Fitting a minibinder to an arginine-rich site on an NlpC/P60 protein

Arginine is a complicated partner. Its charged tip can form salt bridges, its flat face and long stem can lie against nonpolar groups, and water competes for it wherever it is exposed. This site on an NlpC/P60 domain-containing protein set several arginines beside a leucine and a tryptophan, so a binder had to deal with charged and oily surface at close quarters.

The target sequence: MTDWSNRFIGIPYEQFGRSEIGVDCWGLACIVYSEELNITLPEYLGEGARGENAEIAALVAGEAASPLWVPVTGPAVAFDIAVFKRGRWDAHVGIVIQHGLMLHVAAGDCAKVETYAKGLWKTRLTGVYRHVELIRLAAQ

The starting design, a 76-residue minibinder: QSEEEFLDEEEDIIDDLEDYLLENDFELDEDDLKKFKKIDKYWDDYDEDDYENQKKNLKKILEILEEAVEKYEAAA

Predicted starting complex, target first:
């Protein structure tokens, strides 16, 4: 089955990347939201003052605290953002395709589809968030 | 090697081992899941102002991760 995620598969990982040439986990979300939803997410360009996980954790914490995102307590739906721990940080995100399945990219790899319904990714999951624009559009 | 450099190197190793385990499709049993939840507890105990506490917690985390890697490589 073809869906929106297929066109993003294979984009290589790039630390602090925000373009189709290379993305980190948040950069992938930015591109997906821009291309599929016409929603511009804040890019939070890293400054390199601290390690990658700490920089990503800071942007994740900032987004989670903003009024633009609502925590999801039921099943996740397409375009929800799943957040995961890396070390001591909430420092990885994936874009939900359907409950338990995400598009994401990790260091040393390319963007791919992966389950978070089992295994280590499941143990690292700390939250799922839905953008308020998705809620507004669904109410139309 | 300074205390800061030592801690940075240990965290780098931890990150690499986590990446390795996450990149591979290992089947985790119930005991493995308990051990990975303990990692969260050691990070919760991690005191950024106490080097001996830092060393102790990083060592515990590394032991869990190294043991997991060894287990799954032996099973591969």

All structures and binding effects described here were computed by a model, and none was measured.

At the start, the binder's first helix ran past target Arg86, Gly87 and Arg88 and reached Leu120 and Trp121. A loop crossed target Gly119 and Leu120, and the second helix and the loop after it led from target Thr123 and Arg124 back to Arg88. Each trial made a pair of edits to the binder and was compared with the best design so far.

The first trial, Glu18Gln/Leu22Ile, gave a far lower predicted affinity. Binder Glu18 had formed a salt bridge with target Arg86 and a hydrogen bond to the Gly87 backbone, while Leu22 lay against target Arg86, Leu120 and Trp121. Glutamine removed the charge and isoleucine moved a branch toward the backbone. Either could have mattered, but the variant could not be placed reliably on the target, so its contacts were unknown.

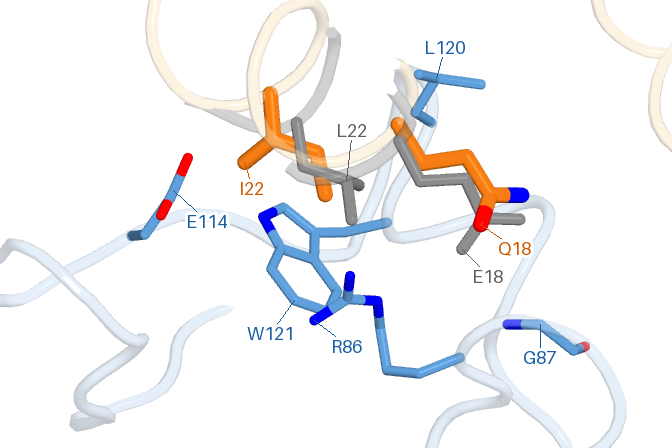
Glu18Gln/Leu22Ile laid onto the earlier design's pose near target Arg86, Gly87, Leu120 and Trp121, with old side chains gray, new ones orange and target residues blue. In every panel, a dashed line is a polar contact in that particular model; the text follows the consensus of the predictions, so the two can differ.

Leu21Tyr/Leu28Ile was predicted to be harmful. Binder position 21 only grazed target Leu120 with either side chain. In the loop, Leu28 had covered target Gly119 and Leu120, whereas isoleucine merely brushed Leu120, suggesting that shape mattered as well as oiliness. Binder Glu18 also traded its salt bridge with target Arg86 for one with Arg124.

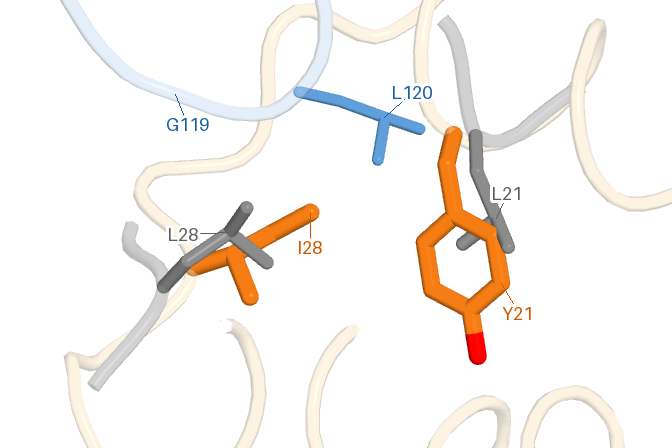
Leu21Tyr/Leu28Ile beside target Gly119 and Leu120.

With Glu4Gln/Lys37Tyr, predicted affinity was about the same. Binder position 4 made no lasting contact in either form. Tyrosine removed the positive charge that Lys37 had held near target Arg124 and rested on Thr123 instead. That looked chemically sensible but brought no clear gain, and the starting design stayed in place.

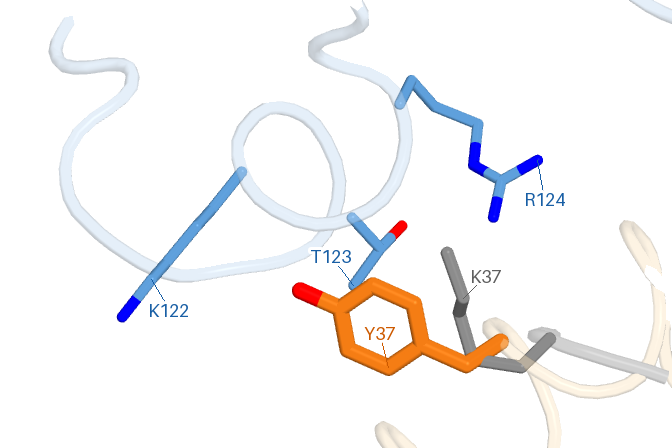
Lys37Tyr near target Lys122, Thr123 and Arg124.

Asp25Leu/Leu28Pro raised predicted affinity. Binder Asp25 had lacked a stable partner, but leucine settled against target Leu120. Proline kept position 28 on Gly119 and Leu120, and its ring may have stiffened the loop. The added nonpolar cover plausibly outweighed losses elsewhere, including the contacts of binder Glu18 and Leu22 with target Arg86. Both edits were carried forward.

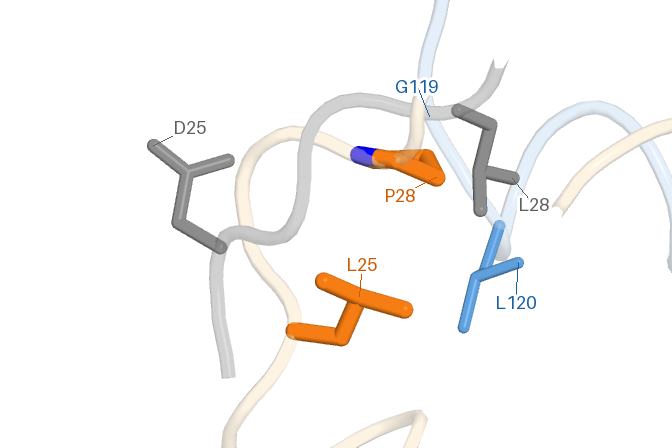
Asp25Leu/Leu28Pro at target Gly119 and Leu120.

Predicted affinity fell steeply with Trp43Asp/Tyr46Trp. Binder Trp43 had spread its rings over target Gly87 and Arg88. Aspartate still touched Arg88 and gained a salt bridge with Lys85, but left Gly87. Position 46 stayed against Arg88 as tryptophan. The new charge pair may have been poor compensation for a broad aromatic surface.

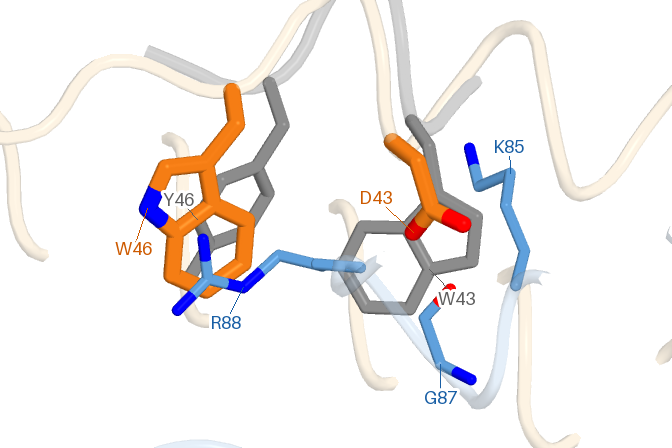
Trp43Asp/Tyr46Trp with target Lys85, Gly87 and Arg88.

Asp15Gln/Trp43Asp was likewise predicted to be very harmful. Binder position 15 made only glancing contacts before and after, near target Asn53. Asp43 now formed salt bridges with both Lys85 and Arg88, yet again left Gly87 uncovered. Trp43Asp was never tested alone, but its presence in both variants pointed to the lost rings.

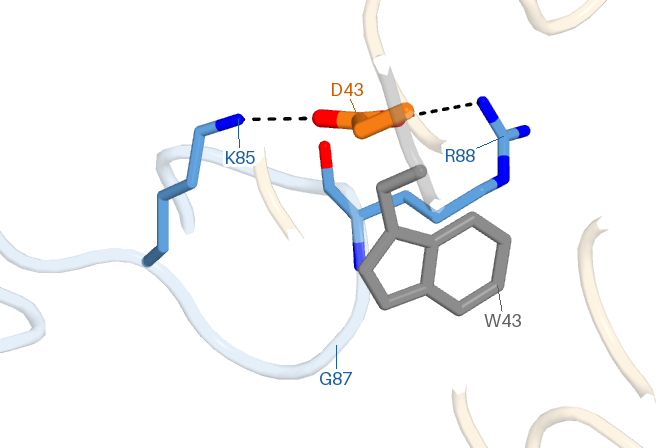
Trp43Asp with target Lys85, Gly87 and Arg88.

Next came Leu22Glu/Phe26Glu, for which predicted affinity was far lower. Binder Leu22 had nestled against target Leu120 and Trp121, and Phe26 had skimmed Glu114. No dependable bound arrangement emerged for the variant. A likely difficulty was putting one carboxylate against oily side chains and another near an acidic one.

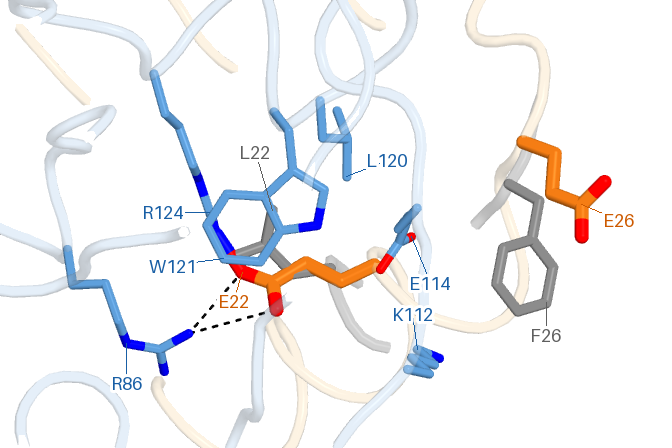
Leu22Glu/Phe26Glu near target Arg86, Glu114, Leu120 and Trp121.

Leu22Val/Glu23Gln lowered predicted affinity. Valine still met target Leu120 and Trp121, and position 23 went from brushing target Ala107 to brushing Ala106 as well. These contacts did not explain the drop. Still, isoleucine, glutamate and valine at binder position 22 had all accompanied losses, consistent with a preference for leucine's reach and shape.

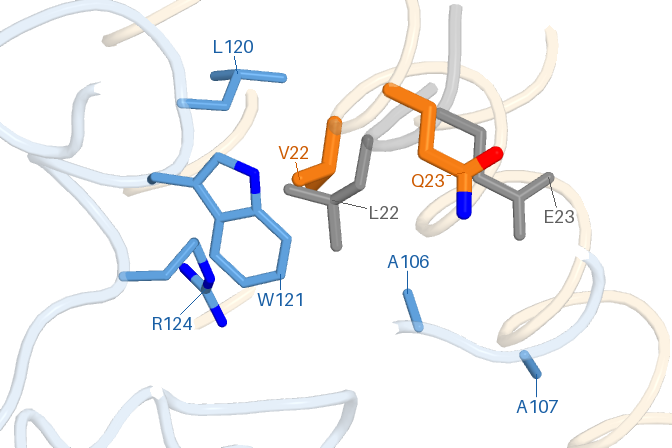
Leu22Val/Glu23Gln near target Ala106, Ala107, Leu120 and Trp121.

For Leu33Glu/Trp43Tyr, the predicted effect was harmful. Tyrosine preserved the binder's contact with target Gly87 and Arg88, though with a smaller ring system. Glu33 lost the light touch that leucine had on target Leu120, and binder Leu25 and Pro28 stopped pressing on that side chain too. The loss could have come from either patch, and it came even though binder Glu18 regained its salt bridge with Arg86.

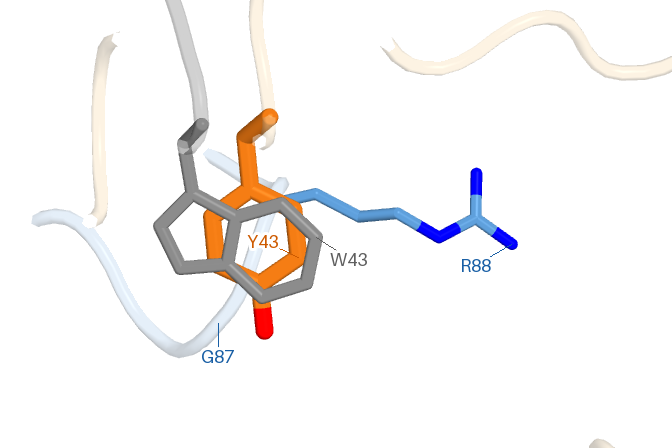
Trp43Tyr over target Gly87 and Arg88.

Asp19Gly/Lys37Tyr was predicted to be helpful. Glycine gave up the salt bridge between binder Asp19 and target Arg86, but binder Asp15 gained a salt bridge with that arginine and a backbone hydrogen bond, and Glu18 came to lie against it. Removing a side chain may have let Arg86 settle among other partners. Position 37 had no persistent contact before or after, which hinted that the glycine mattered more, without proving it. Both edits joined the best design so far.

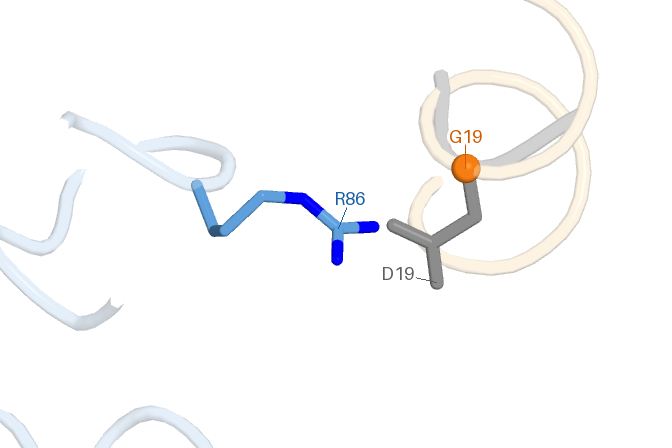
Asp19Gly beside target Arg86.

Under Leu21Phe/Phe26Tyr, predicted affinity dropped sharply. Binder position 21 still only skimmed target Leu120, and Tyr26 added a faint touch on Glu114 to the one on Gly119. Such small changes did not account for the result. The bulkier side chains might have disturbed the binder's own packing.

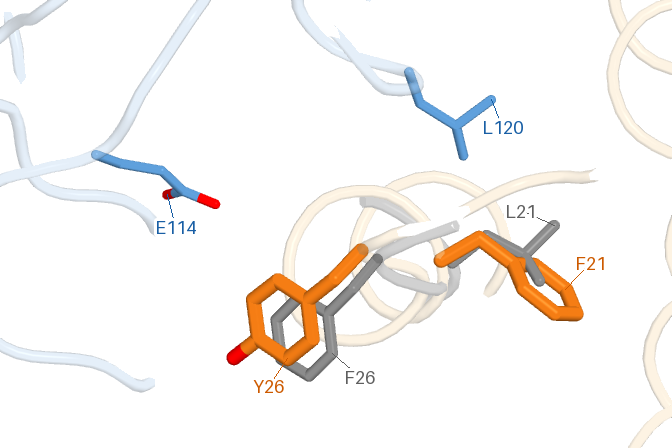
Leu21Phe/Phe26Tyr near target Glu114 and Leu120.

Asp15Glu/Asp40Tyr brought a large fall in predicted affinity. The longer Glu15 kept hydrogen bonds with target Asn53 and Arg86 but lost the salt bridge with Arg86. Binder Asp40 had paired with the positive charges of target Lys85 and Arg124, whereas tyrosine could only lean against them. Both edits thus gave up charge pairing, the probable cost, although binder Glu18 picked up a salt bridge with Arg124.

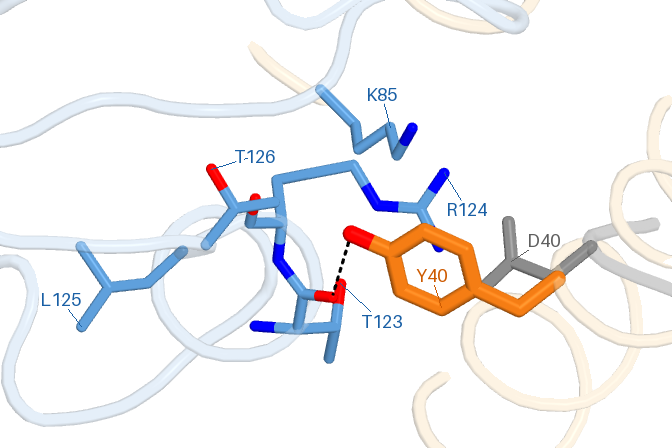
Asp40Tyr among target Lys85, Thr123 and Arg124.

Pro28Tyr/Tyr46Arg was predicted to be strongly harmful. Tyr28 reached target Leu120 but lost Gly119, as isoleucine had earlier, and binder Leu25 came away from Leu120. At position 46, a ring resting on target Arg88 became a positive charge beside it. A poorer loop fit and repulsion could both have contributed.

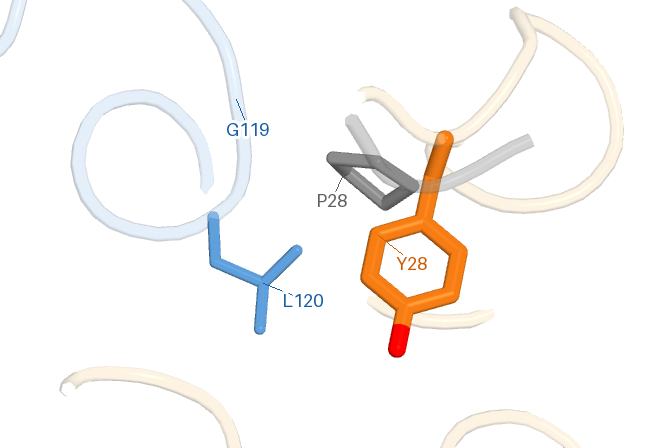
Pro28Tyr at target Gly119 and Leu120.

Predicted affinity was also lower for Leu25Tyr/Glu48Arg. Tyrosine maintained the contact with target Leu120. Binder Glu48, however, had formed a salt bridge with target Arg88, and arginine turned that attraction into a meeting of like charges. Binder Tyr46 lost its hold on Arg88 as well, making the charge reversal the likelier cause.

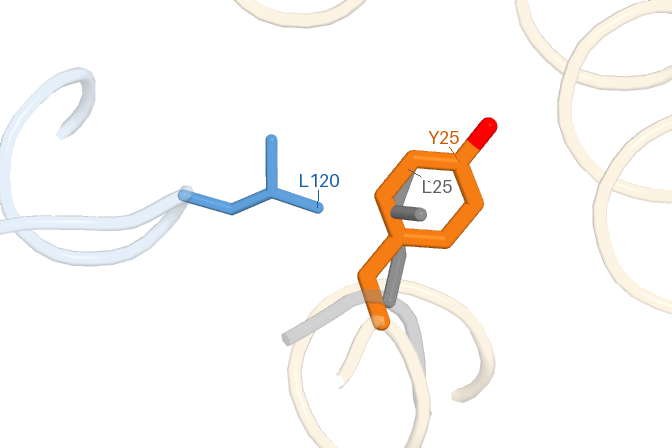
Leu25Tyr against target Leu120.

Glu11Leu/Glu48Leu reduced predicted affinity. Both binder glutamates had formed salt bridges with target Arg88. Leu11 found no regular partner, while Leu48 lay against the arginine without balancing its charge. Nonpolar contact apparently could not stand in for the acids.

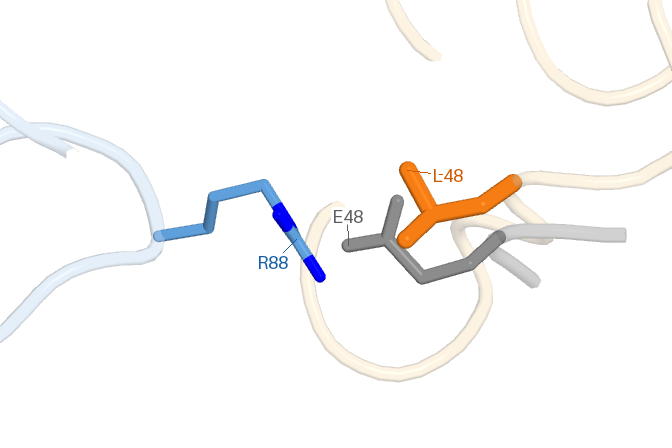
Glu48Leu beside target Arg88.

With Asp12Ala/Glu23Lys, predicted affinity was higher. Binder position 12 stayed clear of the target, though alanine generally suits a helix. Glu23 had formed a salt bridge with target Lys112 while sitting close to the like charge of Asp109. Lysine gave up both and donated a hydrogen bond to the backbone of target Gly108. That exchange may have driven the gain, and both edits were kept.

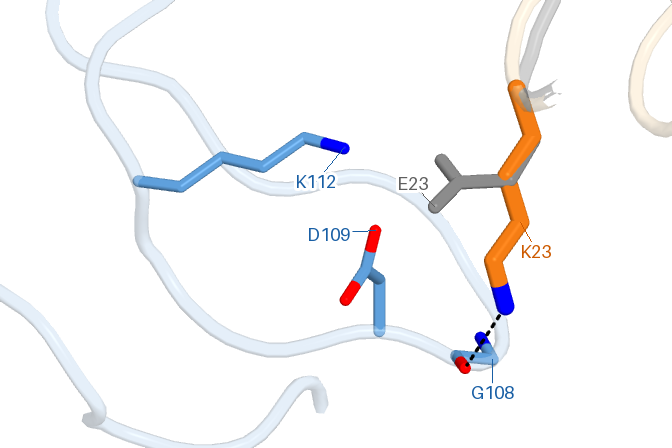
Asp12Ala/Glu23Lys, showing position 23 near target Gly108, Asp109 and Lys112.

That variant was the best overall, with a confidently modelled interface and a far higher predicted affinity than the start. It carried Asp12Ala/Asp19Gly/Glu23Lys/Asp25Leu/Leu28Pro/Lys37Tyr.

The final sequence: QSEEEFLDEEEAIIDDLEGYLLKNLFEPDEDDLKKFYKIDKYWDDYDEDDYENQKKNLKKILEILEEAVEKYEAAA

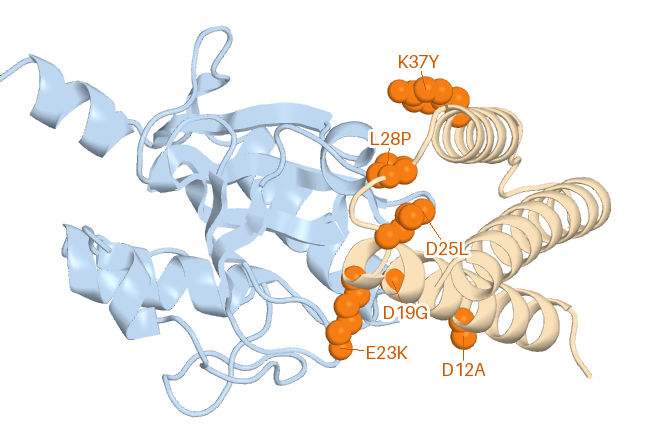
The whole final complex, with the target pale blue, the binder pale orange and side chains that differ from the start as orange spheres.

Because edits came in pairs, preferences at single positions remained inferences. Around target Gly119, Leu120 and Trp121, the predictions favored close nonpolar cover: leucines at binder positions 22 and 25, a compact proline at 28, and Phe36 alongside. At target Gly87 and Arg88 they favored aromatic faces, Trp43 and Tyr46, supported by the charges of Glu11 and Glu48. Target Arg86 was best served by Asp15 and Glu18 with glycine at 19, Lys85 and Arg124 by Asp40, and the Gly108 backbone by a donor such as Lys23.

The predictions disfavored charge or a changed shape at binder position 22, larger rings at 21 and 28, positive residues facing target Arg88, and removal of the acids at 40 and 48. They also disfavored trading Trp43 for aspartate, even with new salt bridges. On this positively charged site, the favored design placed its acids selectively and kept its oily and aromatic contacts intact.